Side-chain replacements in a nanobody against an Amphi-Trp protein

The target was an Amphi-Trp domain-containing protein from Actinomycetota, and the chain used may be just one domain of it. The site combined a helix, neighbouring strands and nearby loops.

Target sequence: MSEKLFEHESEESMSREQAAARLRDLADALERQNKVRVQSSETDVVVDVPDHVGYEYEIEVKQGGKSEIEVKIFWK

The binder was a nanobody of 121 residues, starting from this sequence: QVQLQESGGGLEQPGGSLRLSCATSGVELDLLLVGWYRQAPGKQRELVATFTNLDSAEYADFVEGRFTISRDNAKNTVYLQMNGLRPEDTAVYYCHAAEYLLSPGTFTHYWGQGTQVTVSS

Here is the predicted structure of the unmutated complex.
């Protein structure tokens, strides 16, 4: 049983090319820094990202439903 | 909020040296990608030197080994040591910082007001 210390989520609709730009910025941040800051109207949290992380991906294609590409970066 | 204040510019002779400082505030220096740019009259702003990660930096070709970027996290300050100054180095030098915010997942860019470097002949 784990405790959730912090959670933040956001959802946007955008073009595939705009999504690619967002992913490039995230990749640049992870490559160059060991911290990620989340700042919103209700929160301002800095999360340390360790040198070694888990990487998981999934692609799901549905007929008549939501299809998605999911990438997770995780650590303990 | 992130604020950047440059200092250390001035008038120098060719072959001389200057050390520019960029004092950062509002955010830990470890959360920023900091670099130096310059703009000469009639030219576009151009990269001089920038950190590419915690331990590495890139330099523009025209630097030719004459300038060194460094940082002091305890003082929240980034430096540009400029040696072997030439008249073509005359420009306003700007500190630039990029801060990644996961919401919305983009970099925000900050600029200082600039410090004038003038190299006479």
């Amino acid at each position: 049983m784990s405790e959730k210390l912090f959670e933040h989520e956001s959802e946007e609709s955008m073009s595939r090319e705009q999504a690619a730009a967002r992913l490039r910025d995230l990749a640049d941040a992870l490559e160059r820094q060991n911290k990620v800051r989340v700042q919103s109207s209700e929160t301002d949290v800095v999360v340390d990202v360790p040198d070694h992380v888990g990487y998981e991906y999934e692609i799901e294609v549905k007929q008549g439903g939501k299809s998605e590409i999911e990438v997770k970066i995780f650590w303990k | 909020q992130v604020q950047l204040q440059e200092s250390g510019g001035g008038l120098e002779q060719p072959g001389g040296s200057l050390r520019l400082s960029c004092a950062t505030s509002g955010v830990e220096l470890d959360l920023l990608l900091v670099g130096w740019y310059r703009q000469a009259p009639g030219k576009q702003r151009e990269l001089v030197a920038t950190f590419t990660n915690l331990d590495s930096a890139e330099y523009a070709d025209f630097v030719e080994g004459r300038f060194t970027i460094s940082r002091d996290n305890a003082k929240n300050t980034v430096y540009l040591q400029m040696n072997g100054l030439r008249p073509e180095d005359t420009a306003v030098y700007y500190c630039h910082a990029a801060e990644y915010l996961l919401s919305p997942g983009t970099f925000t860019h900050y600029w200082g007001q600039g410090t004038q470097v003038t190299v006479s002949s």

Numbering runs sequentially along each chain and follows no antibody scheme. The structures and all effects on binding were computed, not measured.

At the start, the binder's CDR3 lay across both helix and strands. Its Y100 and F107 met the target helix around D25 and A29, while its L102 touched the target's V36 and V38 and formed a backbone hydrogen bond with R37. CDR1 and CDR2 approached the target around R32 and Q33. Each mutant was compared with the parent, meaning the best design up to that point. All replacements were in the binder.

T52S, in CDR2, ranked higher than the starting design. Threonine had only grazed the target's R32, and serine, smaller by a methyl group, grazed E31 and R32. Nearby, the binder's L54 came against the target's N34, while its N53 lost contact with R32. The loop may have settled differently, but these contacts did not clearly explain the result. This mutant became the parent.

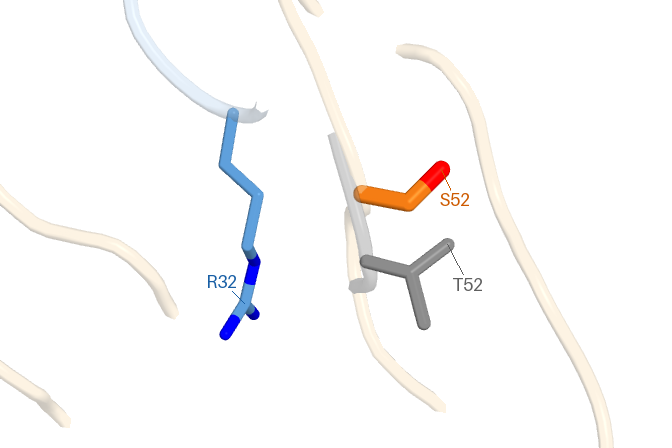
T52S near the target's R32, with the old side chain in gray, the new one in orange and target residues in blue. These views use one predicted model apiece and draw its polar contacts as dashes; the discussion ignores those that don't recur across predictions.

L102F, in CDR3, was predicted to bind more tightly. Like leucine, phenylalanine rested against the target's V36 and V38 and kept the backbone hydrogen bond with R37. Elsewhere, the binder's D30 gained contact with the target's K35, and S52 formed a backbone hydrogen bond to R32. The broader ring probably covered the nonpolar strand surface more fully. L102F was carried forward.

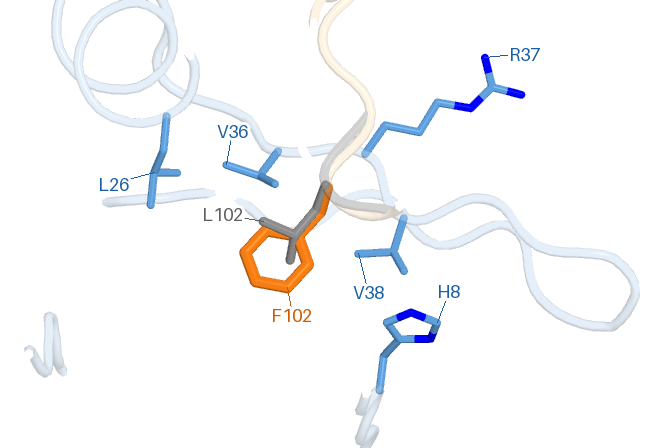
L102F with the target's H8, L26, V36, R37 and V38.

L31V + N53R + S103D ranked about level with the parent. In CDR1, valine kept leucine's contacts with the target's K35 and V46 but lost a backbone hydrogen bond to Q33. In CDR2, asparagine had lain against the target's R32, whereas arginine only brushed E31 and R32. In CDR3, aspartate preserved serine's hydrogen bond to the target's H8. The set was tolerated, although opposing effects could have cancelled, and the parent was unchanged.

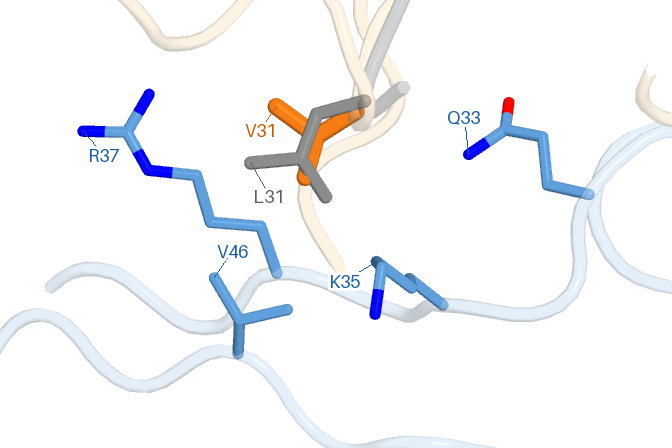
L31V with the target's Q33, K35, R37 and V46.

Y100L brought a large predicted loss. Tyrosine had sat against the target's D25, L26, A29 and V36, spanning helix and strand. With leucine, the binder could not be placed reliably, so no new contacts could be read. Nonpolar character alone was apparently insufficient, and the replacement was dropped.

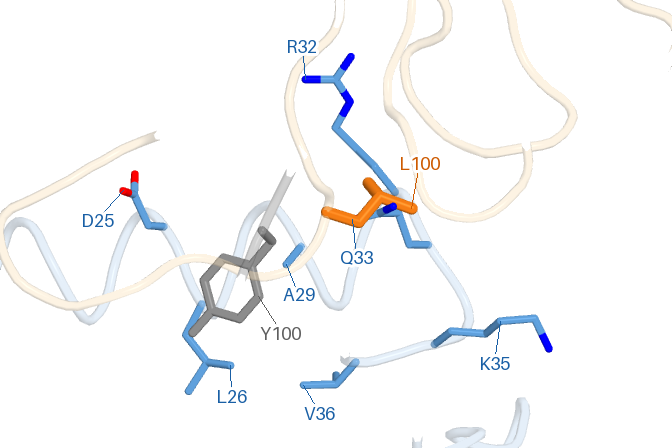
Y100L laid onto the parent's pose, with target residues including D25, L26, A29 and V36.

L33R + L101V + P104L was expected to hurt binding. The binder's L33 had leaned on the target's R32 and Q33. Arginine there made a salt bridge with D28, but also brought a positive charge close to R32. Valine at 101 touched the target's Q39 instead of R37, and leucine at 104 lost proline's backbone hydrogen bond to R22. Charge repulsion was one plausible cause, but no replacement was tested alone, and none was kept.

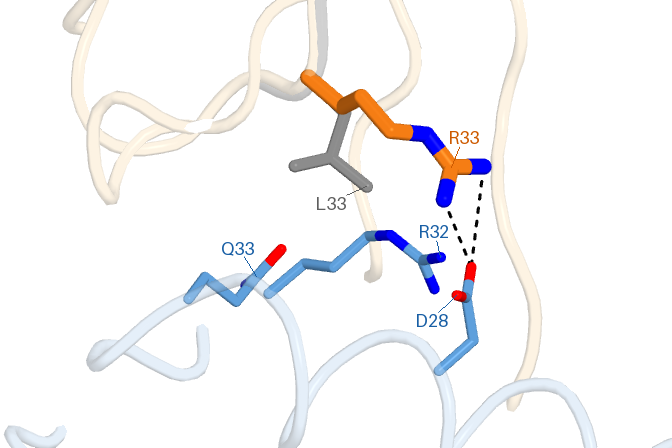
L33R with the target's D28, R32 and Q33.

L54W made no appreciable difference to the ranking. Tryptophan retained leucine's contact with the target's N34 and added a backbone hydrogen bond with R32. However, the binder's S52 lost its bond to R32, and its D30 lost contact with K35. This CDR2 position seemed to have room for bulk without profiting from it, and leucine stayed.

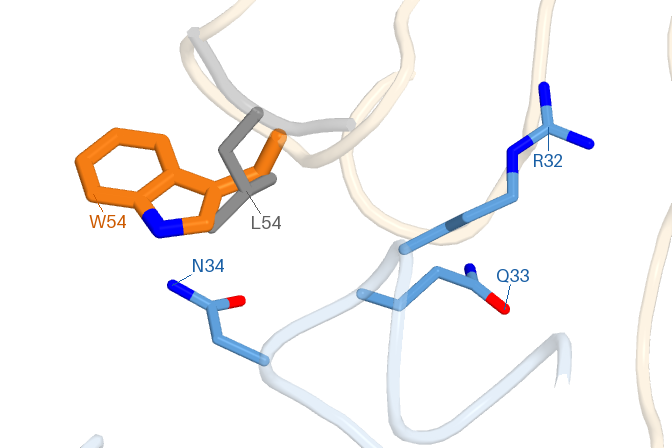
L54W with the target's R32, Q33 and N34.

L32H + F51W + S52G ranked lower. Histidine at 32, like leucine, only skimmed the target's Q33. The binder's F51 and S52 had each made a backbone hydrogen bond to the target's R32, and neither new residue held a steady contact, although the binder's N53 and L54 now touched Q33 and R32, respectively. A bulkier ring beside a flexible glycine may have reshaped CDR2, but their effects could not be separated. The set was discarded.

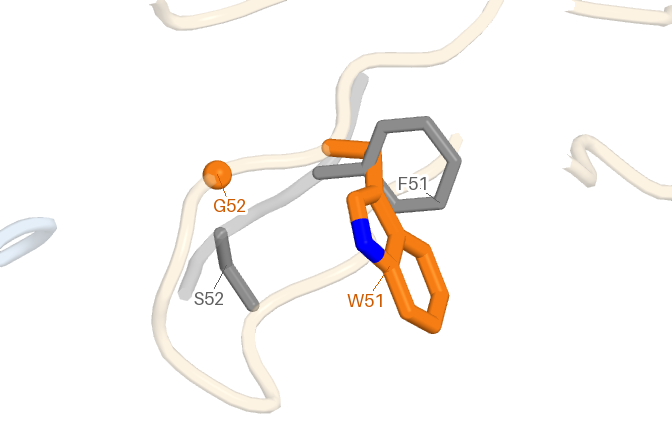
F51W and S52G, with the old binder laid onto the new pose and no target residue close enough to be drawn.

S103G was predicted to bind more weakly. Serine had touched and hydrogen-bonded to the target's H8, while glycine made only glancing contact with H8, S10 and Q39. The binder's F102 gained contact with H8, but its S52 lost the bond to R32. Since aspartate had kept the H8 bond in a tolerated mutant, a small polar side chain seemed useful here, and glycine may also have loosened the loop. Serine was retained.

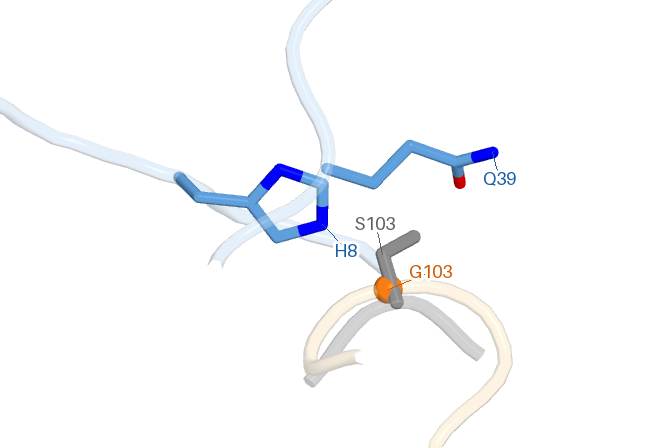
S103G with the target's H8 and Q39.

L54R + A57T + P104R gave a predicted gain. Where leucine had simply touched the target's N34, R54 hydrogen-bonded to N34 and the backbone of E31, lay along R32 and Q33, and formed a salt bridge with the target's D51. Position 57 had no steady contact before or after, and R104 kept proline's backbone hydrogen bond to the target's R22. The binder's backbone bonding to R32 shifted from positions 51 and 52 to N53, and its D30 formed a salt bridge with K35.

Arginine's long, charged side chain suited the polar surroundings of position 54, making it the likeliest contributor, though no mutant isolated it. All three replacements entered the parent.

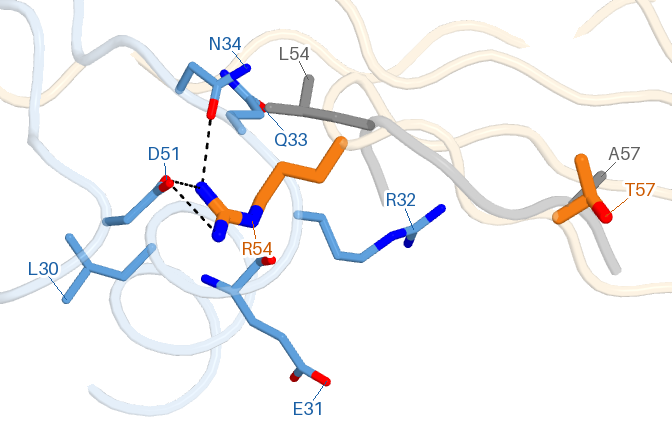
L54R and A57T, with target residues including E31, R32, Q33, N34 and D51.

G105D ranked far lower than this new parent. Glycine had been in light contact with the target's R22 and D25. Aspartate formed a salt bridge with R22, but the binder's R104 lost its backbone bond to that residue, and F102 lost its contact with H8. The loop may have needed glycine's small size or backbone freedom, and the target's nearby D25 may have disfavoured another acid. Glycine stayed.

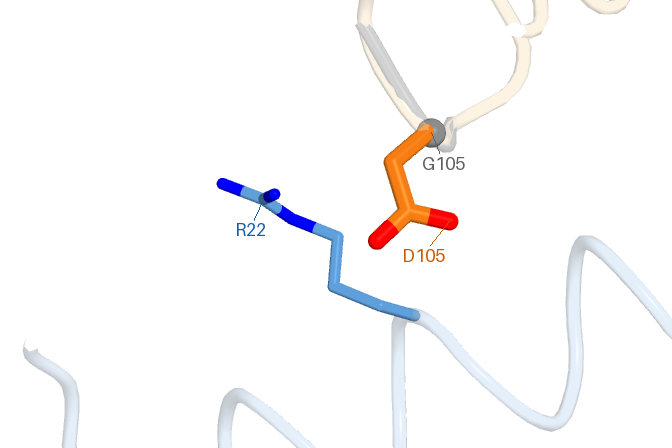
G105D with the target's R22.

Y100H was expected to hurt considerably. Histidine still reached the target's D25 and A29 but lost tyrosine's contact with L26, and the binder's F102 again left H8. The smaller, more polar ring probably filled this spot poorly, so being aromatic did not seem sufficient either. It was not adopted.

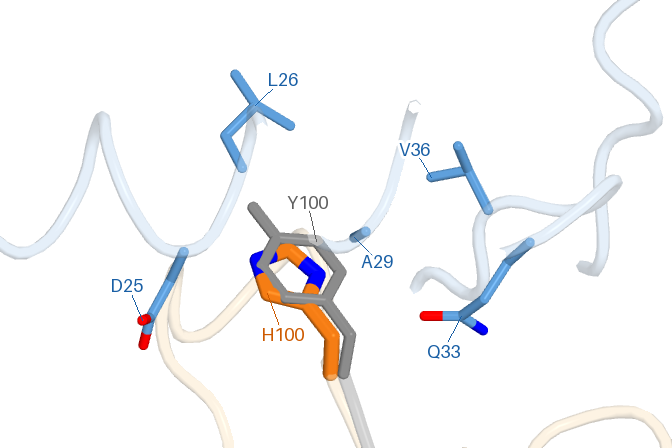
Y100H with the target's D25, L26, A29, Q33 and V36.

S52T, which restored the original residue, produced a predicted loss. Serine had rested against the target's R32, and threonine made a backbone hydrogen bond to it instead, as did the binder's F51. Meanwhile, the binder's T50 lost its hydrogen bond to R32, and N53 lost its backbone bonds with R32 and N34. Serine had now ranked above threonine in two backgrounds, perhaps because the extra methyl group altered how CDR2 sat. The parent kept serine.

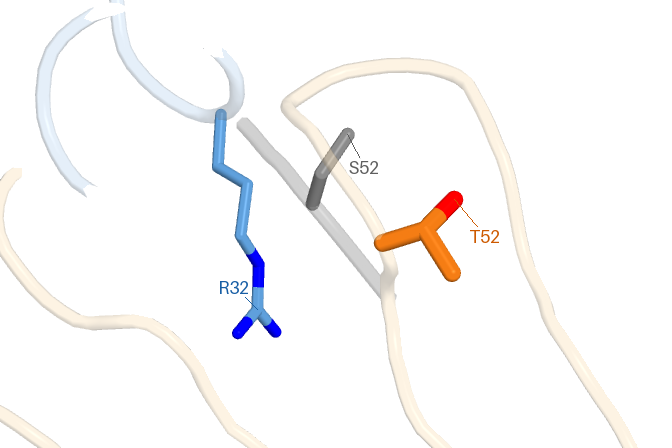
S52T with the target's R32.

With F107Y, predicted binding was essentially unchanged. Tyrosine preserved phenylalanine's contacts with the target's D25, D28 and A29, including the backbone bond to D25, and added hydrogen bonds to D28 and the backbone of A29. Such bonds may only repay the cost of taking polar groups out of water. Phenylalanine remained.

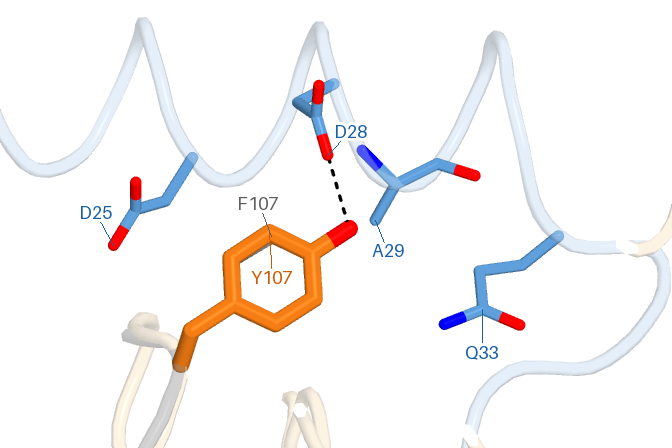
F107Y with the target's D25, D28, A29 and Q33.

V27Q left the ranking about where it was. Both valine and glutamine made only marginal contact with the target's R37, although the binder's Y100 gained contact with V36. This CDR1 position appeared peripheral, and the parent stood.

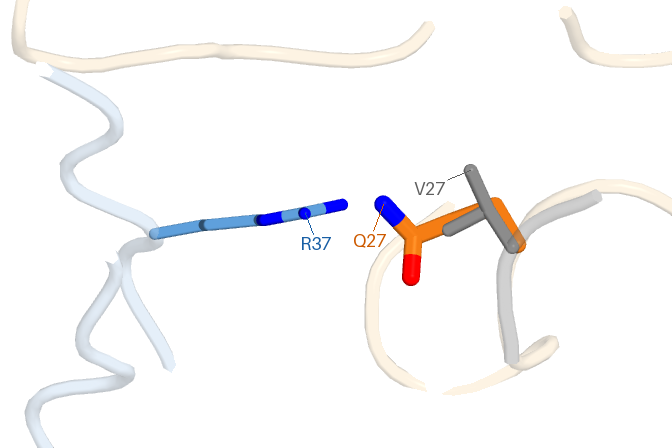
V27Q with the target's R37.

Y100L, made in the current parent, was predicted to bind far more weakly. Tyrosine had covered the target's D25, L26 and A29, and leucine once more left the binder without a dependable placement. The added CDR2 contacts apparently could not compensate, so tyrosine stayed.

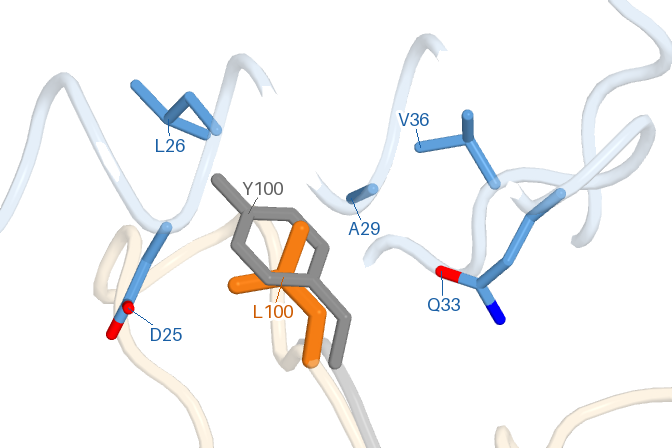
Y100L with the target's D25, L26, A29, Q33 and V36.

F102D ranked far below the parent. Phenylalanine had nestled among the target's H8, L26, V36 and V38, with its backbone bonded to R37. With aspartate, no trustworthy arrangement of the complex emerged. A short, charged side chain presumably could neither cover this largely nonpolar patch nor be buried in it cheaply. The replacement was not kept.

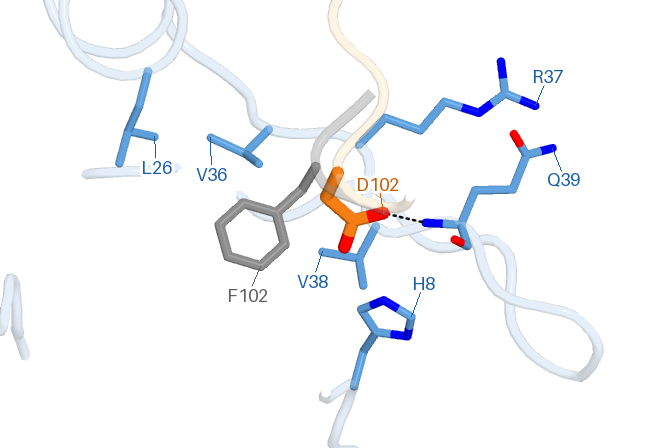
F102D with the target's H8, L26, V36, R37, V38 and Q39.

The best design overall carried T52S + L54R + A57T + L102F + P104R. It ranked far higher than the start, and its interface was predicted with confidence.

Final sequence: QVQLQESGGGLEQPGGSLRLSCATSGVELDLLLVGWYRQAPGKQRELVATFSNRDSTEYADFVEGRFTISRDNAKNTVYLQMNGLRPEDTAVYYCHAAEYLFSRGTFTHYWGQGTQVTVSS

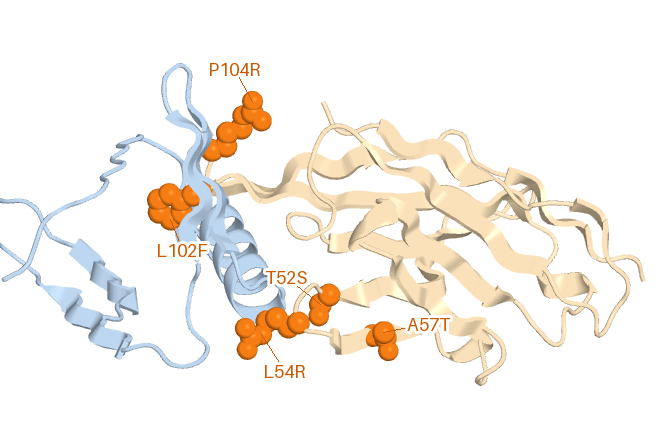
The whole final complex, with the target in pale blue, the binder in pale orange and side chains that differ from the start as orange spheres.

For this target, the predictions favoured a binder anchored by CDR3, with tyrosine at 100 against the target's D25, L26 and A29, and phenylalanine at 102 over V36 and V38. Around these, they favoured a small polar residue at 103, glycine at 105, and either phenylalanine or tyrosine at 107. In CDR2, they favoured serine at 52 beside the target's R32 and, less certainly, arginine at 54 reaching its N34 and D51.

The predictions argued against leucine or histidine at 100, aspartate at 102 or 105, glycine at 103 and threonine at 52, and more tentatively against a positive charge at 33 next to the target's R32. An added salt bridge or hydrogen bond was not enough by itself: the favoured designs also kept the nonpolar surface between the target's helix and strands well covered.